Biochemist: The target is an AbrB/MazE/SpoVT family DNA-binding domain-containing protein from Salipaludibacillus agaradhaerens, possibly just one domain of it: MENAHHLTLINTHLTCTFSRHQTVRLPYELRKKLPFLQRESVSVIFGDNQHEIKIVRPGPESYHNEMSVNKNGTIRIPSEIKKFMSIKEGDVLSIFLFHNHEGLVLYRC

The starting antibody Fv, numbered sequentially along each chain, is: VH: EVQLVQSGAEVKKPGASVKVSCKASGYTFTSYAISWVRQAPGQRLEWMGYIRPGNGKTKYNEKFTGRVTITRDTSASTAYMELSSLRSEDTAVYYCARNKRLPMPSGSDILEYWGQGTLVTVSS VL: DIQMTQSPSSLSASVGDRVTITCRASQDIRQYVNWYQQKPGKAPKLLLYYTKLLQSGVPSRFSGSGSGTDYTLTISSLQPEDFATYFCQQMKSYPTTFGGGTKVEIK

The two are predicted to dock like this:
């Protein structure tokens, strides 16, 4: 399967940076517009390849993968994803939105 | 130290049922799914299903539809697999295994720690 | 169900050899593959998960790679304790399914 949802992704033209604490901070412009990011937690999971991270609303099957969303929009990235993608401090990730607005893809070229 | 200790070998006649236990220790039992997998002599491994001990939710391989029941007793940190209407082709070693927790989409069935196996022999 | 086809079914190699074992899935499994080692009379042992992530305590001579339908397990320098059967598992779709195994014999 090419996409988990068979959906065209929407380029937000926003970015976030991977920190030395293994976190990303989502821009306020994005967070204020997306209801699923205004909850206490999200599910942070592997993307479809080594360039992508998916961030989705938690569901019945995802509570093992839940990450807190801090007040300033900071989300911790699981160590296994960091290893799989070889992400380093300072790496910039482009932010894409699912067409249904219920998830994000963080993409590193 | 994570351990999964299974009940002993069983000999059964066709048409009978078997219930294999899997006692977990060294971790929080309710935090990890337990899978059941079997291996017939000289054959590949077959996944039978899993249970999430925290809420009792199960998923089964439809190959075993109507014959397999996976349960748990949280107070005893023990999972159980019952296979009914046994046939000779059900002769196998039955394993329990603890699923690894990863940031995966649903269905992350990485079998991290394994029980020692329980031989079930079905013969007339 | 997704079928997993392993090759070769068996091989013989010398200590120090590089060994490569292949699994082919009947459809794209998007990196959702794990690798196990099983010695006679023993339960399987997890080696690699999600294509290439090394399980804790597994020696670094074991590595994994692949994409789409084709995946490999590599042992960079075979050791005497690596005599075993190796098999893959897809976890892309239920039921999760396993390869038929590759028996590695030391010459």
């Amino acid at each position: 399967m090419e996409n988990a949802h068979h959906l065209t992704l929407i380029n937000t033209h926003l970015t976030c940076t991977f920190s030395r604490h293994q976190t990303v901070r989502l821009p306020y412009e994005l967070r204020k517009k997306l209801p699923f990011l205004q909850r206490e937690s999200v599910s942070v999971i592997f993307g479809d390849n080594q360039h992508e991270i998916k961030i989705v609303r938690p569901g019945p099957e995802s509570y093992h993968n839940e990450m807190s969303v801090n007040k300033n929009g900071t989300i911790r990235i699981p160590s296994e994803i960091k290893k799989f993608m070889s992400i380093k401090e300072g790496d910039v990730l482009s932010i894409f939105l699912f067409h249904n607005h219920e998830g994000l893809v963080l993409y590193r070229c | 130290e994570v351990q999964l200790v299974q009940s002993g070998a069983e000999v059964k006649k066709p048409g009978a049922s078997v219930k294999v236990s899997c006692k977990a220790s060294g971790y929080t039992f309710t935090s990890y799914a337990i899978s059941w997998v079997r291996q017939a002599p000289g054959q590949r491994l077959e996944w039978m299903g899993y249970i999430r001990p925290g809420n009792g939710k199960t998923k089964y391989n439809e190959k075993f539809t109507g014959r397999v029941t996976i349960t748990r007793d949280t107070s005893a940190s023990t999972a159980y697999m019952e296979l009914s209407s046994l046939r000779s082709e059900d002769t196998a070693v039955y394993y329990c295994a603890r699923n690894k927790r990863l940031p995966m989409p649903s269905g992350s069935d990485i079998l991290e720690y394994w029980g020692q196996g329980t031989l079930v022999t079905v013969s007339s | 169900d997704i079928q997993m086809t392993q090759s070769p079914s068996s091989l013989s190699a010398s200590v120090g050899d590089r060994v490569t074992i292949t699994c082919r899935a009947s459809q794209d499994i998007r990196q959702y593959v794990n690798w196990y080692q099983q010695k006679p009379g023993k339960a399987p042992k997890l080696l690699l998960y999600y294509t290439k992530l090394l399980q804790s305590g597994v020696p670094s001579r074991f590595s994994g790679s692949g994409s789409g339908t084709d995946y490999t397990l590599t042992i960079s320098s075979l050791q005497p304790e690596d005599f075993a059967t190796y098999f893959c598992q897809q976890m892309k779709s239920y039921p999760t399914t396993f390869g038929g195994g590759t028996k590695v014999e030391i010459k």

Where is the site?

Structural biologist: It spans the target's strand residues V44, I45 and F46, helical E80, I81, K83 and F84, and loop residues E2, G47 to Q50, E61 to H64 and P78. Every structure and binding outcome here is computed rather than measured. The starting design, our first incumbent, has no reliable pose.

Biochemist: What does light-chain D28W/L53V do?

Structural biologist: Predicted binding is reduced. CDR-L1 trades an acid for a large aromatic and CDR-L2 gets a shorter hydrophobic side chain, but the pose stays uncertain, so contacts cannot explain the loss.

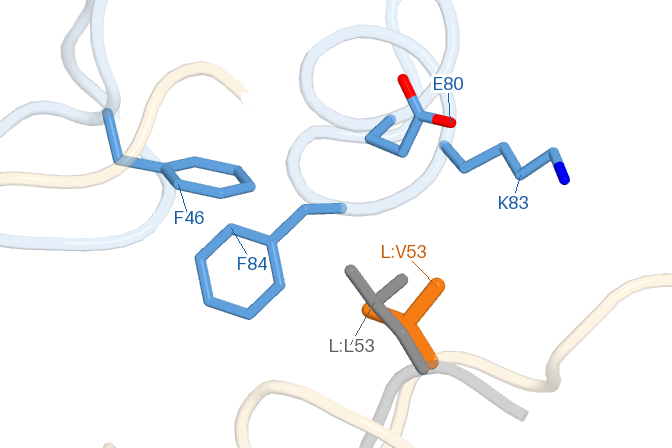
Light-chain L53V with target F46, E80, K83 and F84; close-ups show old side chains gray, new ones orange and target residues blue. The close-ups each come from a single predicted structure, whose polar contacts are dashed; only those that persist from model to model count as bonds in the text.

Biochemist: And light-chain K52W?

Structural biologist: It is predicted to impair binding. A flexible, positive CDR-L2 side chain becomes a bulky ring system, with no dependable placement for either.

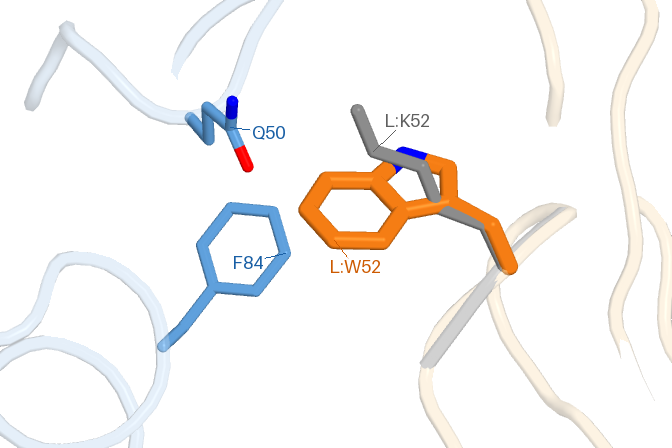
Light-chain K52W with target Q50 and F84, the old binder overlaid on the new pose.

Biochemist: What about light-chain R30I/K52F?

Structural biologist: Predicted binding falls. Two positive charges, in CDR-L1 and CDR-L2, give way to hydrophobic groups. The charges may matter, but without a settled pose that is conjecture.

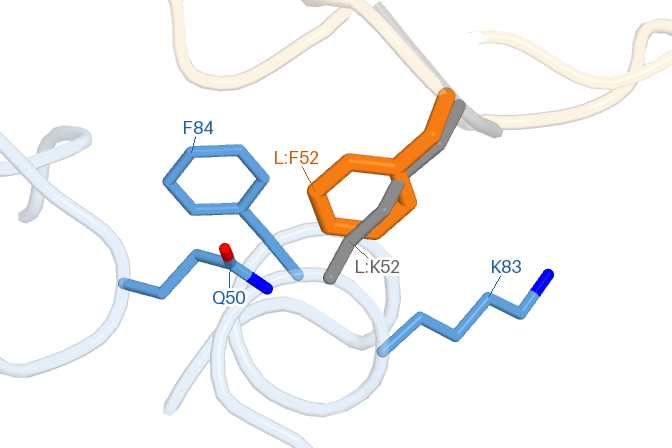
Light-chain K52F with target Q50, K83 and F84.

Biochemist: How does heavy-chain P103G fare?

Structural biologist: This replacement is predicted to impair binding. Glycine removes proline's ring and frees the CDR-H3 backbone, possibly costing both packing surface and rigidity, though the pose remains unresolved.

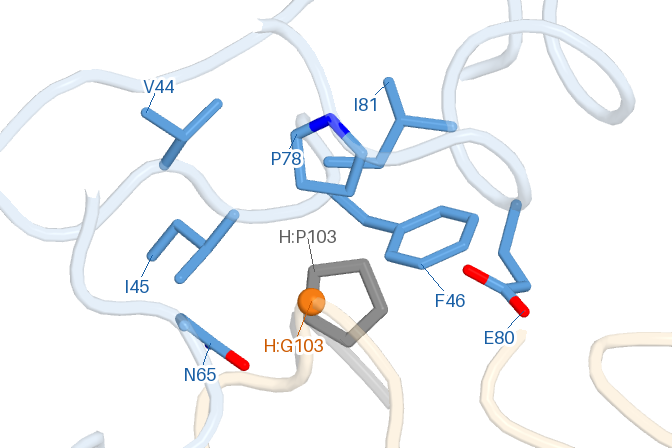
Heavy-chain P103G with target V44, I45, F46, P78, E80 and I81.

Biochemist: And heavy-chain K57R/L102Y?

Structural biologist: Predicted binding is reduced. CDR-H2 keeps its charge while CDR-H3 gains an aromatic ring. No trustworthy interface appears, and neither replacement can be singled out.

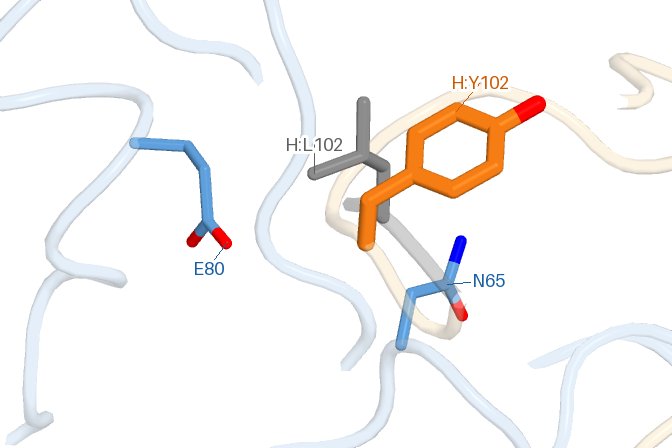
Heavy-chain L102Y with target N65 and E80.

Biochemist: What comes of heavy-chain S31L/S106M with light-chain R30L?

Structural biologist: Together they are predicted to impair binding. CDR-H1, CDR-H3 and CDR-L1 each exchange a polar side chain for a greasy one, yet the added hydrophobic surface yields no definite pose.

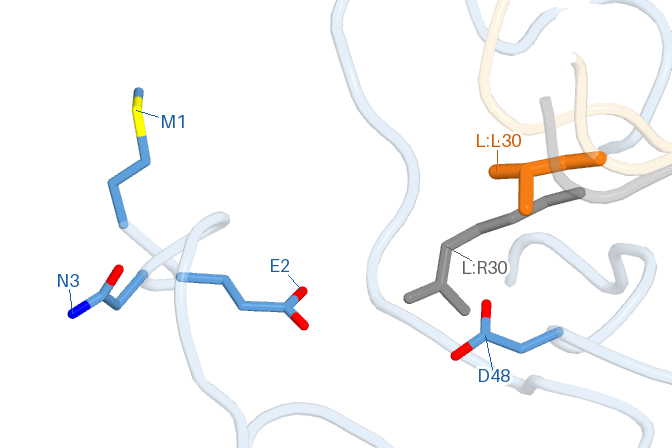
Light-chain R30L with target M1, E2, N3 and D48.

Biochemist: And heavy-chain L102G/P103I with light-chain Y49H?

Structural biologist: Predicted binding is essentially unchanged, although a pose emerges. Heavy-chain G102 forms backbone-to-backbone hydrogen bonds with target Y63 and N65. Heavy-chain I103 forms one with target F46 and packs against F46, N65, P78, E80 and I81, a partly hydrophobic patch that plausibly suits isoleucine. Light-chain H49, in the framework, only grazes target E80. These contacts bring no clear gain, so the start remains the incumbent.

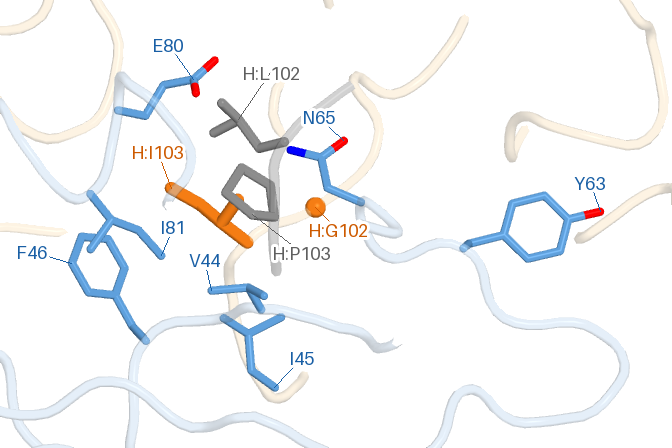
Heavy-chain L102G/P103I with target V44, I45, F46, Y63, N65, E80 and I81.

Biochemist: What about heavy-chain K57N with light-chain Q31I/K52M?

Structural biologist: Predicted binding drops. Two lysines are neutralized and CDR-L1 gains an aliphatic side chain. With the pose undetermined, there are no contacts to account for it.

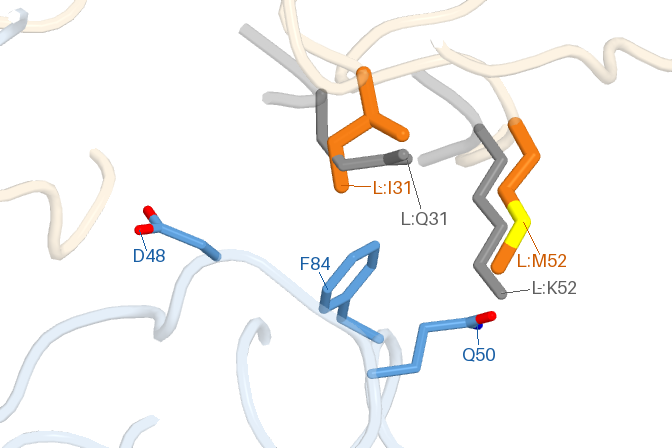
Light-chain Q31I/K52M with target D48, Q50 and F84.

Biochemist: And heavy-chain A33P with light-chain Q31F?

Structural biologist: Predicted binding is greatly improved, and this variant becomes the incumbent. There is now a defined pose, with light-chain F31 lying against target F84. An aromatic partner probably suits that helical phenylalanine better than polar glutamine does. Heavy-chain P33, in CDR-H1, makes no consistent target contact but could shape its loop, so the credit belongs to the pair.

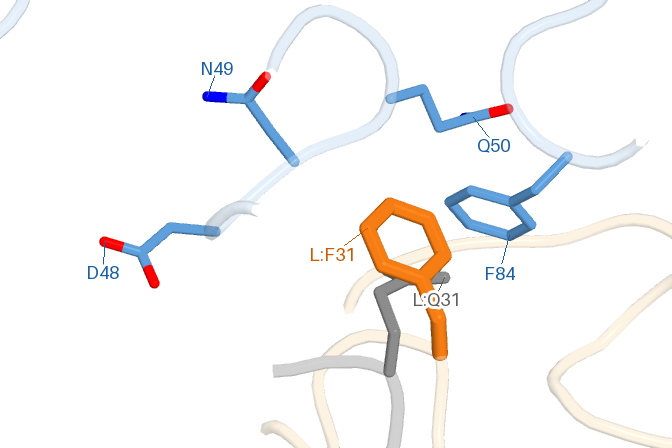
Light-chain Q31F with target D48, N49, Q50 and F84.

Biochemist: What does heavy-chain R101G/M104F with light-chain F31M do?

Structural biologist: Predicted binding is sharply reduced. In the incumbent, heavy-chain R101 rests against target Y63 and H64 and hydrogen-bonds to H64. Heavy-chain M104 packs against target F46, with a backbone hydrogen bond to N65, and light-chain F31 meets target F84. The variant has no credible pose. Losing the light-chain ring may contribute, but so may either CDR-H3 replacement.

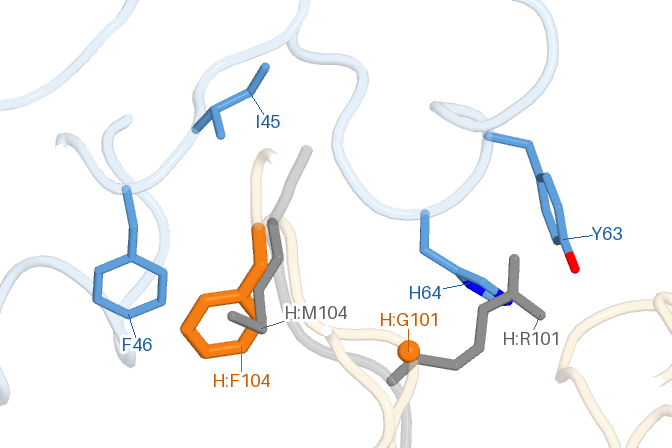
Heavy-chain R101G/M104F with target I45, F46, Y63 and H64.

Biochemist: And heavy-chain S31Q with light-chain F31S/L53M?

Structural biologist: They are predicted to impair binding severely. Heavy-chain S31 has no stable target contact to lose, but light-chain F31 and L53 both touch target F84, and L53 also lies against E80 and K83. With both replaced, the pose becomes uncertain again. I suspect disrupted packing around target F84, since serine cannot cover a ring as phenylalanine does, though no replacement is isolated.

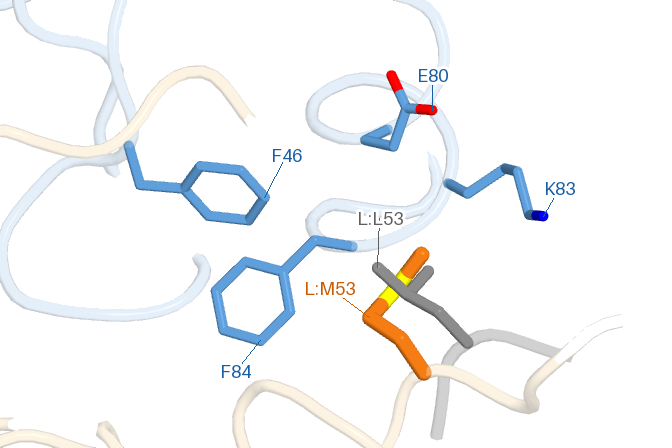
Light-chain L53M with target F46, E80, K83 and F84.

Biochemist: What about light-chain L53Y alone?

Structural biologist: Predicted binding is greatly reduced. Leucine spans target E80, K83 and F84, whereas tyrosine contacts only F84, through packing and a hydrogen bond to its backbone. The pose shifts. Heavy-chain L102 now meets target F84, light-chain R30 meets D48, and light-chain Y32 hydrogen-bonds to the G47 backbone. Meanwhile light-chain F31 loses its packing against target F84, light-chain K52 its hydrogen bond to that backbone, and heavy-chain P103 its contact with target I45. Leucine's shape seems to fit the helix in a way the larger ring cannot.

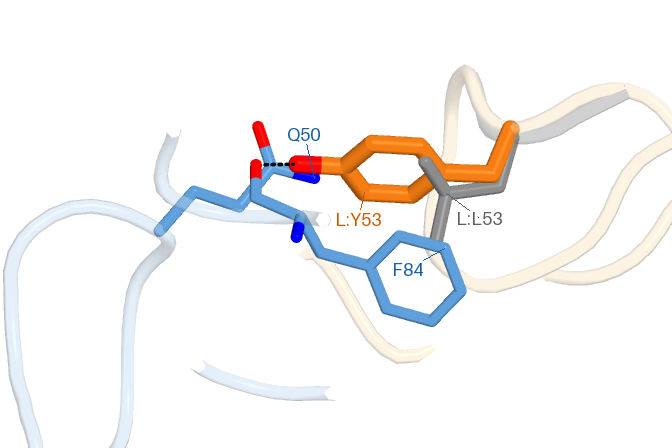
Light-chain L53Y with target Q50 and F84, the old binder overlaid on the new pose.

Biochemist: And light-chain K92R?

Structural biologist: Predicted binding is about the same, and the incumbent stays. This CDR-L3 position keeps its charge, and neither side chain consistently reaches the target.

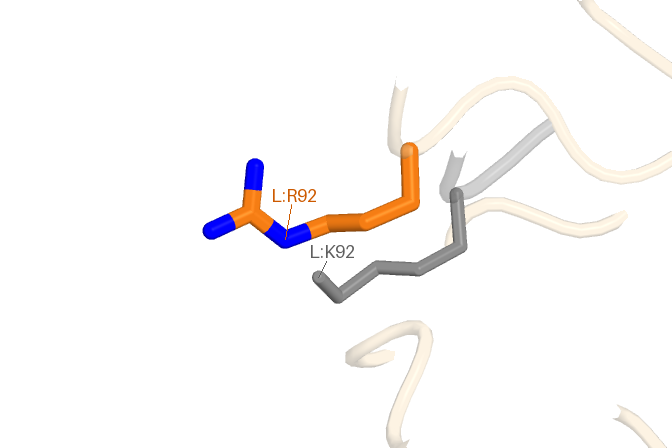
Light-chain K92R, with no target residue near enough to draw.

Biochemist: How does heavy-chain I110V fare?

Structural biologist: It is predicted to improve binding and is carried forward. Neither side chain at this CDR-H3 position holds a target contact. Elsewhere, light-chain R30 gains a salt bridge with target E2, while heavy-chain R101 loses its hydrogen bond to target H64 and heavy-chain P103 its packing against I45. Removing one methyl group may let the loop settle differently, but the contacts leave the cause unclear.

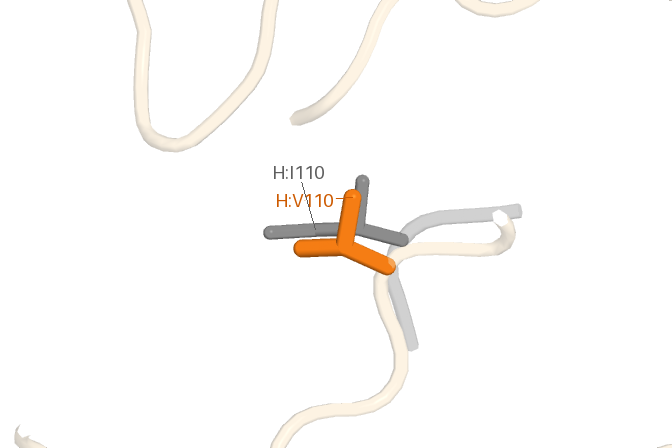
Heavy-chain I110V, with no target residue near enough to draw.

Biochemist: And heavy-chain R101K/L102I/M104A?

Structural biologist: Predicted binding is improved, making this the incumbent, even though all three positions contact the target more lightly. R101's packing against target H64 gives way to K101 brushing E80. L102 has a backbone hydrogen bond to target H64 and packs against E80, whereas I102 just skims Y63 and H64. M104's contacts with target F46 and N65 give way to A104 grazing I45, F46, Y63 and H64. Light-chain Y49 gains packing against target E80, and light-chain F31 loses contact with Q50. Perhaps a less bulky CDR-H3 seats more easily, but the three effects cannot be separated.

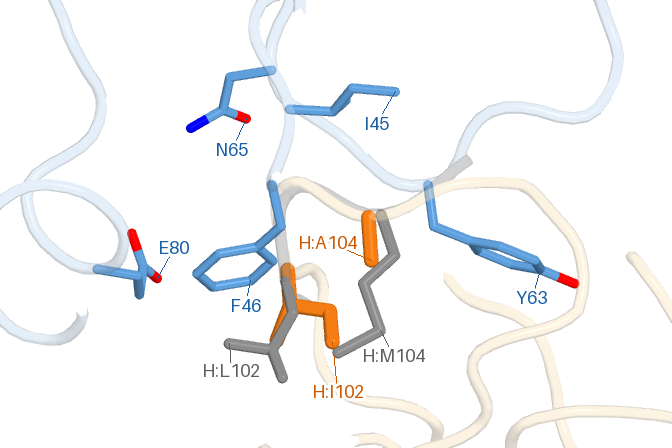
Heavy-chain L102I/M104A with target I45, F46, Y63, N65 and E80.

Biochemist: Which design is best overall?

Structural biologist: That one, carrying heavy-chain A33P/R101K/L102I/M104A/I110V and light-chain Q31F. Its modelled interface is confident and its predicted binding far better than the start's: VH: EVQLVQSGAEVKKPGASVKVSCKASGYTFTSYPISWVRQAPGQRLEWMGYIRPGNGKTKYNEKFTGRVTITRDTSASTAYMELSSLRSEDTAVYYCARNKKIPAPSGSDVLEYWGQGTLVTVSS VL: DIQMTQSPSSLSASVGDRVTITCRASQDIRFYVNWYQQKPGKAPKLLLYYTKLLQSGVPSRFSGSGSGTDYTLTISSLQPEDFATYFCQQMKSYPTTFGGGTKVEIK

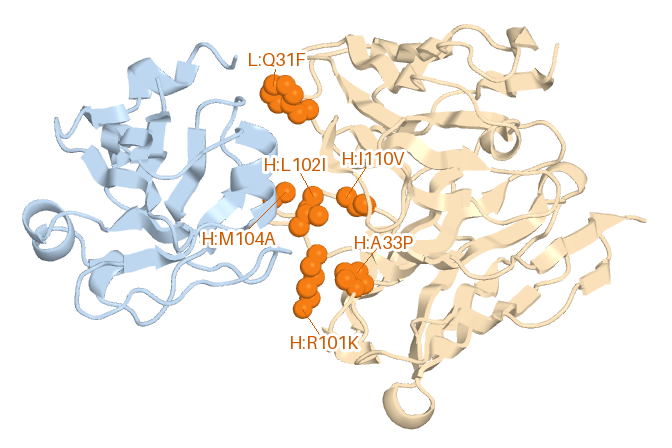
The final complex, target pale blue and binder pale orange, with side chains that differ from the start as orange spheres.

Biochemist: So what does this target want from a binder?

Structural biologist: The predictions favor close packing around target F84 and F46. Light-chain F31 offers an aromatic ring to F84 and also touches N49, light-chain Y50 meets both phenylalanines, and light-chain L53 and Y49 lie along the helix. Light-chain K52 packs against target F84 and hydrogen-bonds to its backbone. Heavy-chain P103 fits against target F46, P78, E80 and I81, with a backbone hydrogen bond to F46, while heavy-chain P105 covers I45.

Around that core, they favor positive side chains facing the target's acids. Light-chain R30 pairs with E2 and D48, and heavy-chain R52 and K57 with E61. Heavy-chain R52 also hydrogen-bonds to target Y63, and heavy-chain S106 to the E61 backbone. Away from direct contact, valine is preferred to isoleucine at heavy-chain 110.

The predictions argue against tyrosine at light-chain 53, tryptophan at light-chain 52 and glycine at heavy-chain 103. Replacing light-chain F31, or making light-chain R30 hydrophobic, also looks unfavorable, though those changes only appear alongside others.